Point mutations in a minibinder against a YopX-domain protein

The target is a YopX protein domain-containing protein from the bacterium Putridiphycobacter roseus, and the sequence shown may be one domain of it. The binder is a minibinder of 75 residues. The structures and outcomes below are all computed, not measured, so read each effect as likely but untested.

Target sequence: MKDSSIKYVFSDSWKELYFHDSPIKNIELSIDKICVELDFAHVLKSHSGNTFGKTICGKNATLKIDGVSNLEIVGYKNPDNIEYVIPNEDLELNEIMTHGLLDDGRFTIEGFNESQLGGWCKIIFFASKIELSFNEIMESWVTIGEKEKVK
Starting binder sequence: LKLLTISEFFKKYGKEAIKIYREIRDKAREAAFKVETSEELKKAIAEIVEEVAGNRTFEIRVNPYGIVVDGILLN

Computed backbone of the complex, before any changes:
């Protein structure tokens, strides 16, 4: 029996993960977990778990978020920027466009809600653990740009 | 001009902006594989922005981790 698969796993350090416009294959929101299957995701060279000495792009990445509480999805109505609550079932998010951390310690995942209502949205939550994993590393516009900037 | 974060930008401009943003993004990503220097990339992105959003100006921040459109719409 052999298992030649290599699994790269990166824990926590939310700000050193990079999801800018990462396409979502699947997103699952449950009472205490968020699981996102992504076409790709980046781990910055500054991430505490990154021993590659450079930013890497993982192909077919899985983002697992555990210990989720106070999950809220907020939409925004333009041009007045009025907030409204989005029920979980009305979310259609095809990519993570940005992510962040609020002053009160809540995590955010943001993008454009593709549902009939449409508009910018935020998924806002507390969490105790974040894990990004993938089996394959690929080149991306980010990793190509990083090589050029080294000079 | 004041740069907006991507969150601030899309909260304000919504559906119309997302189409423009995605077109600029996709073209900029293709350009990143074709050029050799940061200077060439900045030039290519400026041309793409002019082509796609000629009557509006998005300020595009080029960095080693990707392309971020932080825009101020003129008008």
């Amino acid at each position: 029996m052999k298992d030649s698969s290599i699994k790269y796993v990166f824990s926590d350090s939310w700000k050193e993960l990079y999801f800018h416009d990462s396409p979502i294959k699947n997103i699952e929101l449950s009472i205490d977990k968020i699981c996102v299957e992504l076409d790709f995701a980046h781990v910055l060279k500054s991430h505490s778990g990154n021993t590659f000495g450079k930013t890497i792009c993982g192909k077919n990445a899985t983002l697992k978020i555990d210990g989720v509480s106070n999950l809220e999805i907020v939409g925004y109505k333009n041009p007045d920027n009025i907030e409204y609550v989005i029920p979980n079932e009305d979310l259609e998010l095809n990519e993570i466009m940005t992510h962040g951390l609020l002053d009160d310690g809540r995590f955010t995942i943001e993008g454009f809600n593709e549902s009939q209502l449409g508009g910018w949205c935020k998924i806002i939550f507390f969490a105790s653990k974040i894990e990004l994993s993938f089996n394959e590393i690929m080149e991306s516009w980010v990793t190509i740009g990083e090589k050029e900037k080294v000079k | 001009l004041k740069l907006l974060t991507i969150s601030e930008f899309f909260k304000k401009y919504g559906k119309e902006a997302i189409k423009i943003y995605r077109e600029i993004r996709d073209k900029a990503r293709e350009a990143a594989f074709k050029v050799e220097t940061s200077e060439e990339l900045k030039k290519a992105i400026a041309e793409i922005v002019e082509e796609v959003a000629g009557n509006r100006t998005f300020e595009i921040r080029v960095n080693p981790y990707g392309i971020v459109v932080d825009g101020i719409l003129l008008n």

The starting design lays its first two helices across the target, with a C-terminal segment alongside. On helix 1, binder I6 rests against target T98, S7 hydrogen-bonds to E110 and W120, F10 sits on M97 and W120, and K11 lies over Y76 and W120 but close to the like-charged K122. On helix 2, K15 and I18 cover F112, with K15 also on G118 and I18 on M97. Y21 hydrogen-bonds to H20 and D21. Three binder arginines face target acids: R22 pairs with E95 and E114, R25 with D21 and E95, and R29 with D21 while also lying on W141. A32 and F33 reach W141 too. In the C-terminal segment, Y65 and I67 make backbone hydrogen bonds to Y18 and H20.

Each mutant below is built on the running best, which at first is this starting design, and is compared with it.

1. The first mutant carries two mutations, K to F at position 11 and R to H at position 22. K11 lies on target Y76 and W120, near K122, while R22 forms salt bridges with E95 and E114. By the model, the double mutant is less likely to bind, and the starting design remains the running best. The model settles on no clear pose, so there are no new contacts to read. Weakening the positive charge opposite two acids at position 22 may contribute, but the pair can't be separated here.

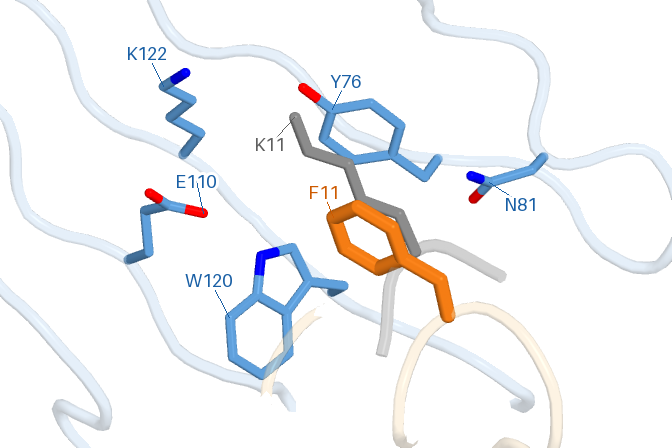
Close-up of K11F, with the old side chain in gray, the new one in orange and target residues Y76, N81, E110, W120 and K122 in blue. Here and below, any dashes link polar atoms that lie close in one sampled model; some don't hold up in repeat predictions, and the text doesn't count them.

2. Next comes G to N at position 71, in the C-terminal segment. G71 has no lasting contact with the target. This mutant is more likely to bind, by the model, and becomes the running best. N71 makes no lasting contact either. The changes are elsewhere: F10 now reaches F112 but leaves M97, K11 pairs with E110, and K15 hydrogen-bonds to the backbone of E114, while I6 leaves T98 and S7 no longer rests on W120. Nothing at position 71 itself explains the gain.

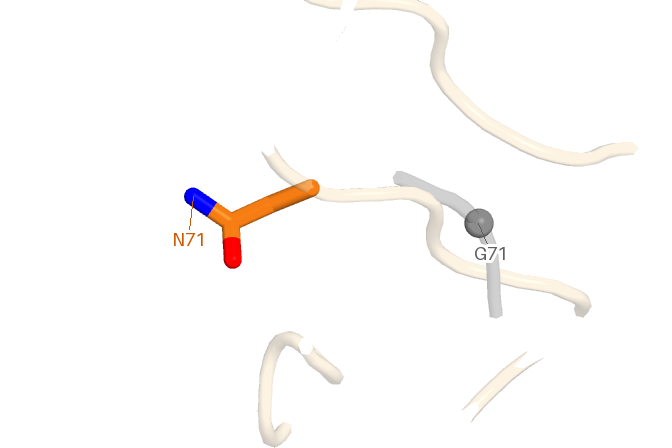
Close-up of G71N, with the old binder laid onto the new pose and no target residue near enough to be drawn.

3. Two mutations come together here, R to I at position 25 and G to M at position 66. R25 lies against D21 and forms salt bridges with D21 and E95 of the target; G66 only grazes W141, V142 and G145. The model rates this mutant far less likely to bind, so the running best stands. Again no reliable pose emerges. Isoleucine can't pair with the two acids, which is a plausible cause, though the methionine at 66 could share the blame.

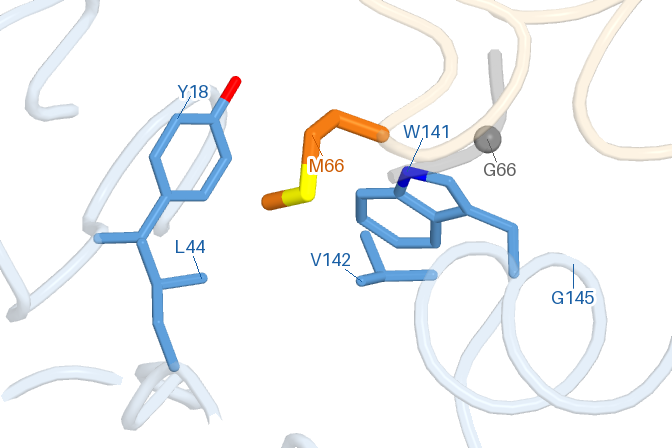
Close-up of G66M, with target residues Y18, L44, W141, V142 and G145.

4. Position 25 now changes alone, R to S. The old residue is the same arginine, paired with target D21 and E95. The mutant is, by the model, far less likely to bind, and it is not carried forward. There is still no dependable pose to inspect. Because this mutation stands alone, the loss belongs to position 25. Serine is short and uncharged, so the likely reason is that two target acids lose their positive partner.

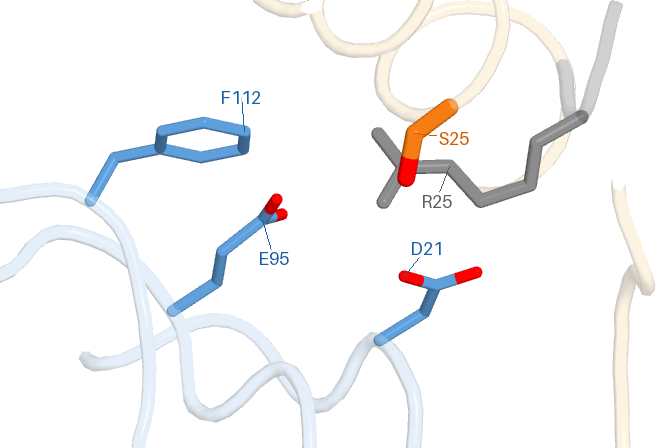
Close-up of R25S, with target residues D21, E95 and F112.

5. This mutant combines P to A at position 64 with I to M at position 72, both in the C-terminal segment. Neither P64 nor I72 has a lasting contact with the target. By the model it is far more likely to bind, and both mutations are carried forward in the new running best. M72 now lies against W141, while A64 still touches nothing consistently. Nearby, N71 hydrogen-bonds to Y18 and rests on H20; R29 gives up its salt bridge with D21. The long, flexible methionine probably helps by covering the tryptophan, but the share due to alanine is unknown.

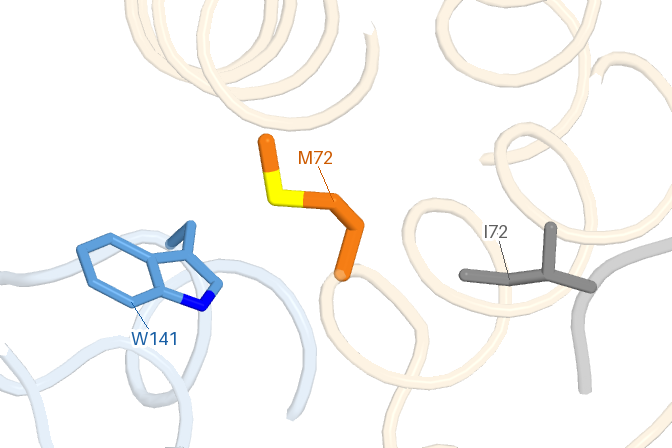
Close-up of I72M, with the old binder laid onto the new pose and target residue W141.

6. The mutation is R to N at position 29, on helix 2. R29 hydrogen-bonds to the backbone of target D21 and lies along W141. The mutant is far less likely to bind, by the model, and the running best is unchanged. N29 merely brushes W141, and the whole pose shifts: A32 moves onto W141, but F33 leaves I144 and N71 loses Y18 and H20. Asparagine is shorter and carries no charge, so it probably can't span both D21 and W141.

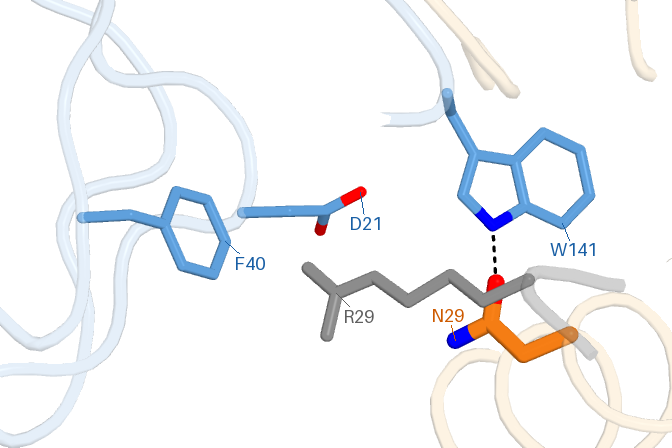
Close-up of R29N, with target residues D21, F40 and W141.

7. Here F becomes L at position 10, on helix 1. F10 sits among target M97, F112 and W120. By the model, this mutant is far less likely to bind and is dropped. L10 keeps only W120. S7 settles on W120 but loses its hydrogen bond to E110, and K15 leaves G119. The likely reason is size and shape: leucine is smaller than phenylalanine and lacks its flat aromatic ring, so it fills less of this greasy pocket.

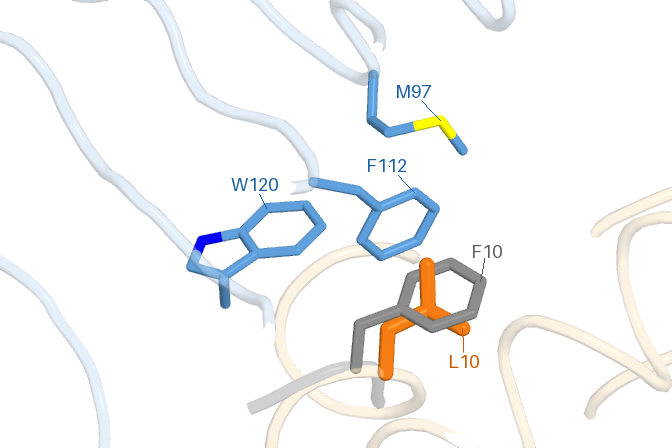
Close-up of F10L, with target residues M97, F112 and W120.

8. Two mutations again: I to Y at position 6 and S to N at position 38. I6 rests on target H20, and S38 makes only slight contact with E148. The model makes this mutant far less likely to bind, and the running best holds. Y6 in fact gains contacts, with a hydrogen bond to H20 and packing against H20 and M97, while N38 just skims V150. R29 regains its salt bridge with D21, but K15 leaves G118 and N71 loses its hydrogen bond to Y18. The contacts don't account for so large a drop, nor say which mutation causes it.

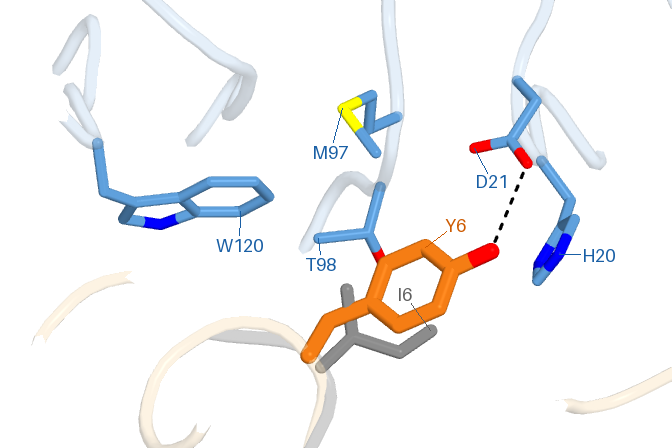
Close-up of I6Y, with target residues H20, D21, M97, T98 and W120.

9. Position 72 changes from M to L. M72 lies against target W141. This mutant is less likely to bind, by the model, and M72 is kept. L72 has no lasting contact. A32 moves onto W141 and I6 onto M97, but F33 leaves I144 and N71 lets go of Y18 and H20. Leucine is about as greasy as methionine, so reach is the likelier issue: its shorter, branched side chain seems unable to cover the tryptophan.

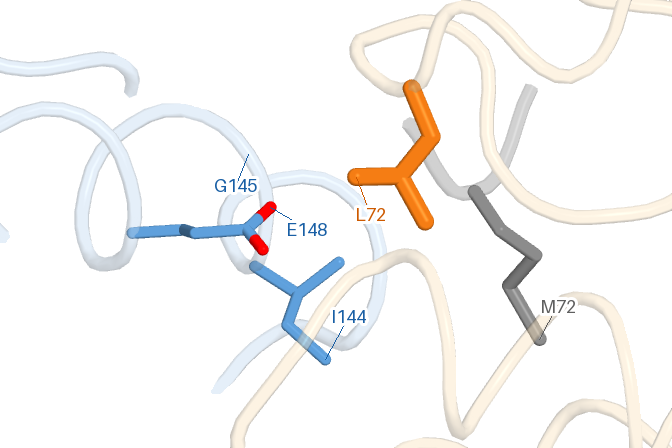
Close-up of M72L, with the old binder laid onto the new pose and target residues I144, G145 and E148.

10. The next mutation is G to F at position 66. In the running best, G66 has no steady contact with the target. The mutant is more likely to bind, by the model, and F66 is carried forward. Yet F66 touches nothing on the target consistently. Around it, F33 shifts from I144 to W141, L73 settles on I144, and N71 adds a backbone hydrogen bond to Y18, while R29 loses its hydrogen bond to the backbone of D21. The benefit may be indirect, but the contacts don't show how.

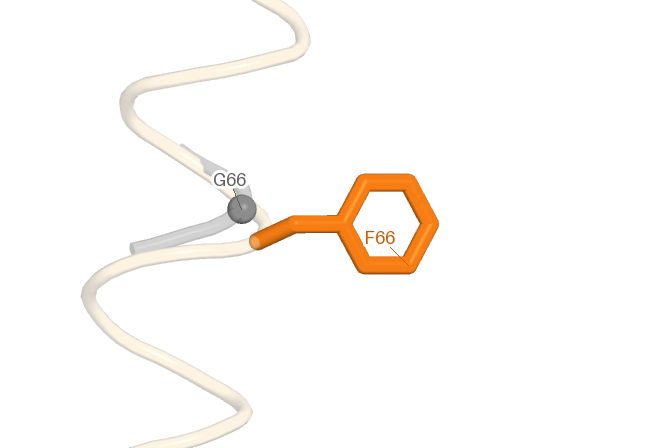
Close-up of G66F, with no target residue near enough to be drawn.

11. N goes back to G at position 71. N71 holds target Y18 through both its backbone and its side chain, and also rests on H20. The model finds this mutant about as likely to bind, so the running best stays in place. G71 keeps the backbone hydrogen bond and loses the rest; L73 leaves I144, and L74 loses backbone hydrogen bonds to V142 and E146. The side-chain contacts at 71 therefore seem to add little in this background, although N was favored over G in an earlier one.

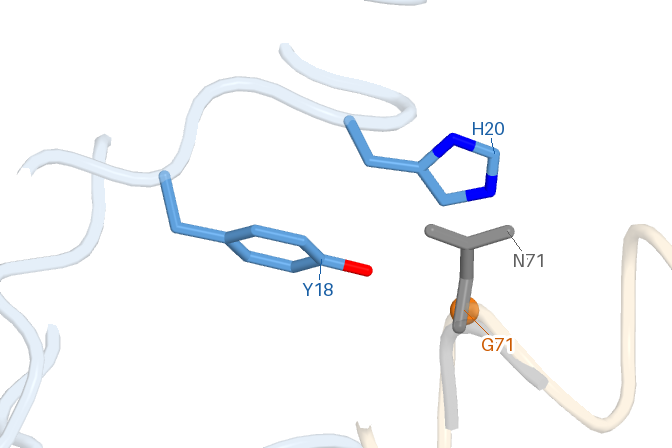
Close-up of N71G, with target residues Y18 and H20.

12. On helix 2, I becomes S at position 18. I18 lies against target F112 and G119. By the model, the mutant is far less likely to bind, and I18 stays. S18 still meets F112 but not G119. Y21 also leaves F112, and K15 trades its hydrogen bond to the backbone of Q116 for one to S115. Serine is small and polar, so it probably offers too little greasy surface beside F112.

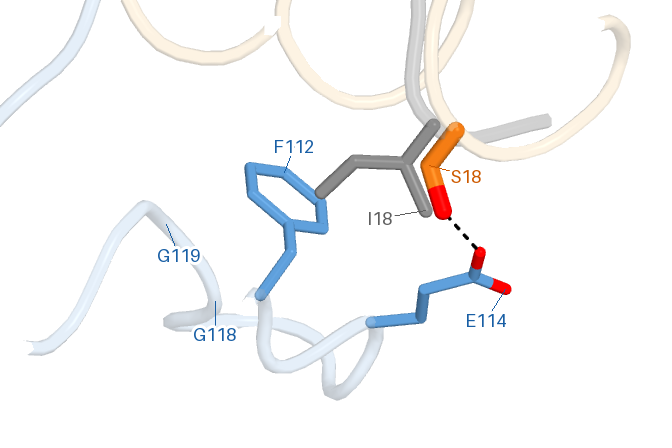
Close-up of I18S, with target residues F112, E114, G118 and G119.

13. This mutation is R to Y at position 22. R22 forms salt bridges with target E95 and E114 and lies on F112. The mutant is less likely to bind, by the model, and is not adopted. Y22 has only glancing contact with N94, E95, M97 and F112, while K15 moves onto F112 and I18 onto M97. Tyrosine has bulk and an aromatic ring but no positive charge, which is probably what the two acids miss.

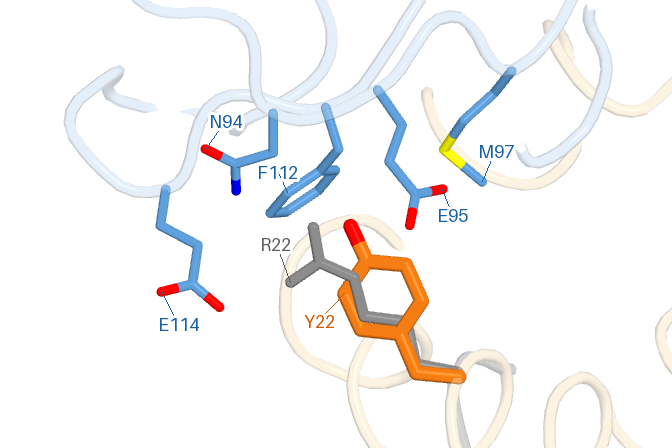
Close-up of R22Y, with target residues N94, E95, M97, F112 and E114.

14. Position 12, on helix 1, changes from K to A. K12 has only a fleeting contact with target N78. By the model, the mutant is about as likely to bind, and the running best is kept. A12 is just as loosely placed near N78. Some C-terminal contacts rearrange, with L74 moving onto L44 and L73 leaving I144, to no clear effect. The lysine probably matters little because it does so little at the interface.

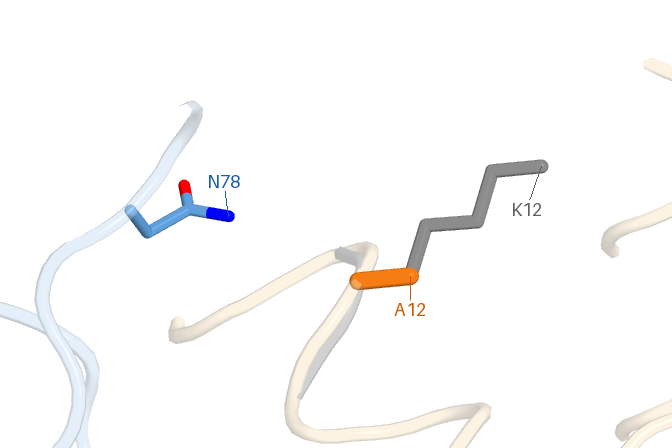
Close-up of K12A, with target residue N78.

15. Position 22 changes again, this time R to N. The arginine is still paired with target E95 and E114 and resting on F112. The model calls this mutant less likely to bind, and R22 remains. N22 has no lasting contact, and K15 loses its hydrogen bonds to the backbones of E114 and Q116. Asparagine is polar but uncharged and short, so polarity alone appears not to replace the arginine.

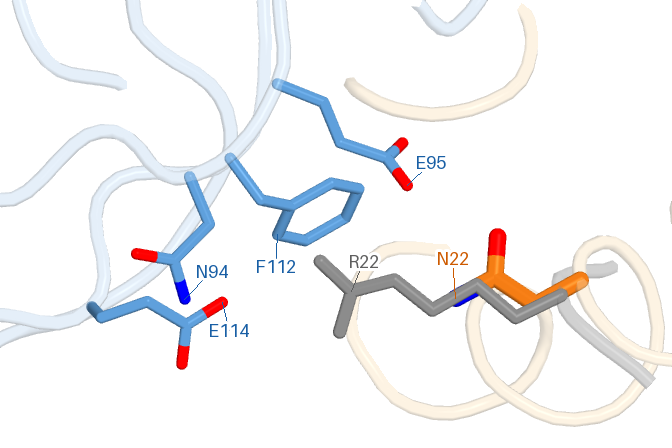
Close-up of R22N, with target residues N94, E95, F112 and E114.

16. Two histidines arrive together, S to H at position 7 and R to H at position 29. S7 hydrogen-bonds to target E110, and R29 lies on W141. This mutant is far less likely to bind, by the model, and neither mutation is kept. H7 rests on Y76 and W120, and H29 contacts D21 and W141, with a hydrogen bond to the latter. K11, however, is displaced from Y76 and W120. The bulkier H7 may be crowding K11, but the two mutations can't be told apart.

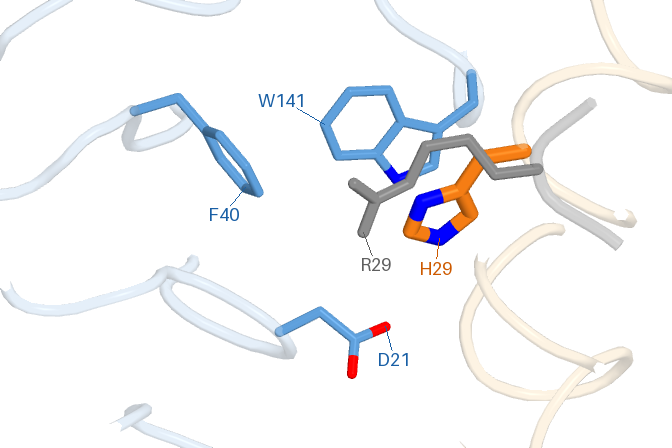
Close-up of R29H, with target residues D21, F40 and W141.

17. This mutant joins A to P at position 64 with M to I at position 72, restoring both starting residues. A64 has no lasting contact, while M72 covers target W141. By the model, it is far less likely to bind, so A64 and M72 stay. P64 just reaches G145, and I72 holds nothing steadily. K11 pairs with E110, but N71 loses Y18 and H20. Losing the methionine's cover on W141 is a likely part of the cause; the proline's part remains open.

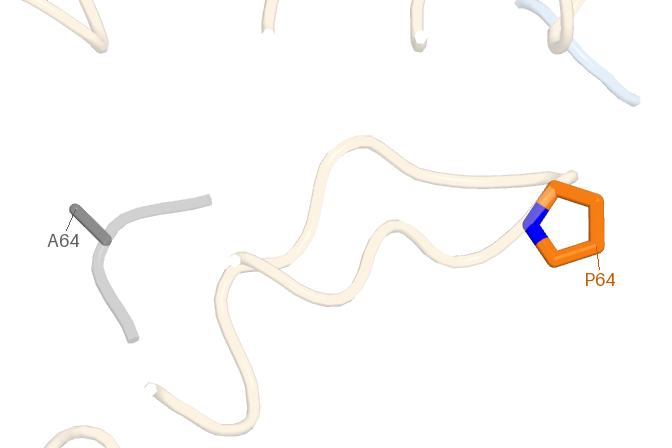
Close-up of A64P, with the old binder laid onto the new pose and no target residue near enough to be drawn.

18. The mutations are Y to V at position 21 and L to D at position 73. Y21 hydrogen-bonds to target H20 and D21 and lies against D21, M97 and F112; L73 sits on I144. The model rates the mutant far less likely to bind, and the running best stands. V21 has no steady contact, D73 only skirts V142 and G145, and M72 comes off W141. Valine can't replace tyrosine's hydrogen bonds, and a charged aspartate suits greasy I144 poorly, but the weight of each is unknown.

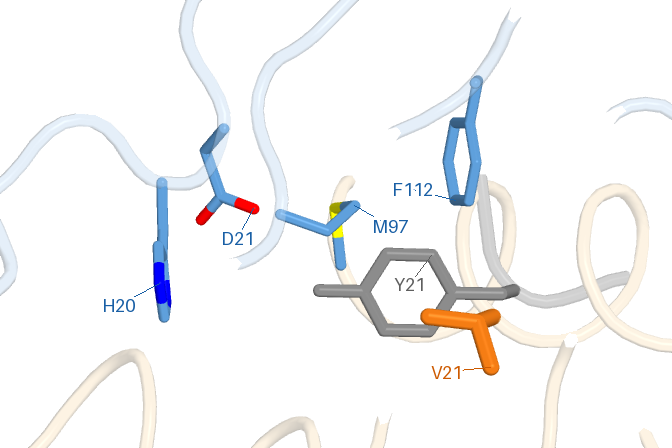
Close-up of Y21V, with target residues H20, D21, M97 and F112.

19. At the C-terminal end, N becomes D at position 75. N75 rests against target K149. By the model, this mutant is about as likely to bind, and N75 is retained. D75 has only light contact with K149. Opposite charges might be expected to help, but no salt bridge forms in the model, which fits the lack of change.

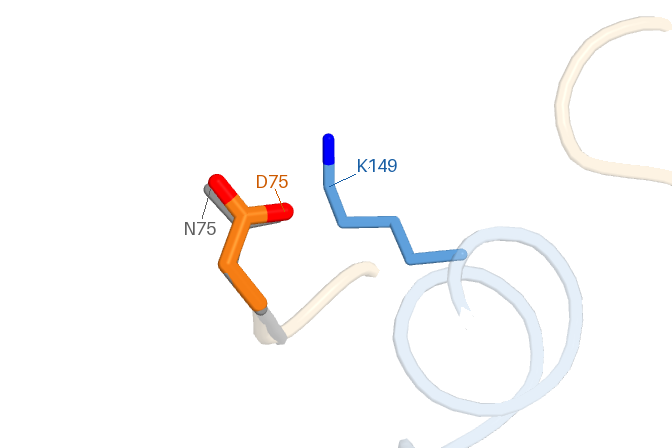
Close-up of N75D, with target residue K149.

The overall best is therefore the mutant from paragraph 10, which carries G71N, P64A, I72M and G66F. By the model, it is far more likely to bind than the starting design.

Final binder sequence: LKLLTISEFFKKYGKEAIKIYREIRDKAREAAFKVETSEELKKAIAEIVEEVAGNRTFEIRVNAYFIVVDNMLLN

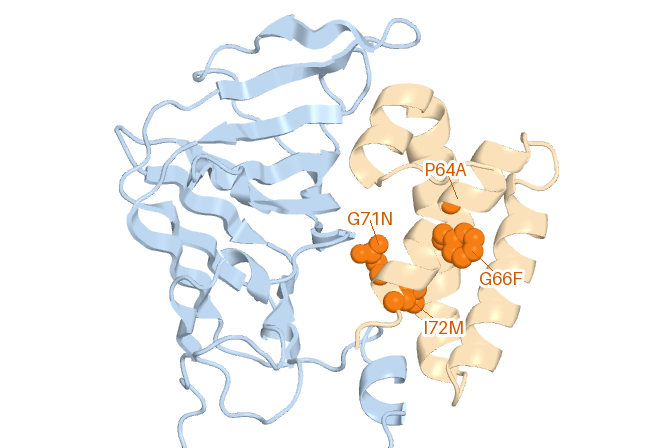
The whole final complex, with the target in pale blue, the binder in pale orange and the side chains that differ from the start as orange spheres.

What this target wants from a binder

The predictions favor positive charge along helix 2, facing target acids D21, E95 and E114. R25 is the clearest case, since serine alone brings a large loss. At position 22, tyrosine and asparagine each fall short, so neither bulk nor polarity stands in for arginine. At 29, arginine is favored over asparagine; histidine also fares badly, though only alongside a second mutation.

Between these charges, the target's greasy surface calls for well-fitted greasy side chains. Position 10 favors phenylalanine, which fills the space between M97, F112 and W120 better than leucine. Position 18 favors isoleucine over serine beside F112. Position 72 favors methionine, whose reach covers W141; leucine does less well, and isoleucine trails in both comparisons, each time with a change at 64 as well.

Other lessons are softer. Tyrosine at 21 and leucine at 73 look worth keeping, but they were only changed together. Phenylalanine at 66 is favored without touching the target, and asparagine at 71 helped in one background and made no difference in another. Positions 12 and 75 appear tolerant of the single changes tried.

What to avoid, by these predictions, is removing an arginine that faces the acids, or shrinking a side chain that covers F112 or W141. New contacts alone are no guarantee either: the mutants with Y6 and with H29 both gain some, and both are predicted to bind far less well.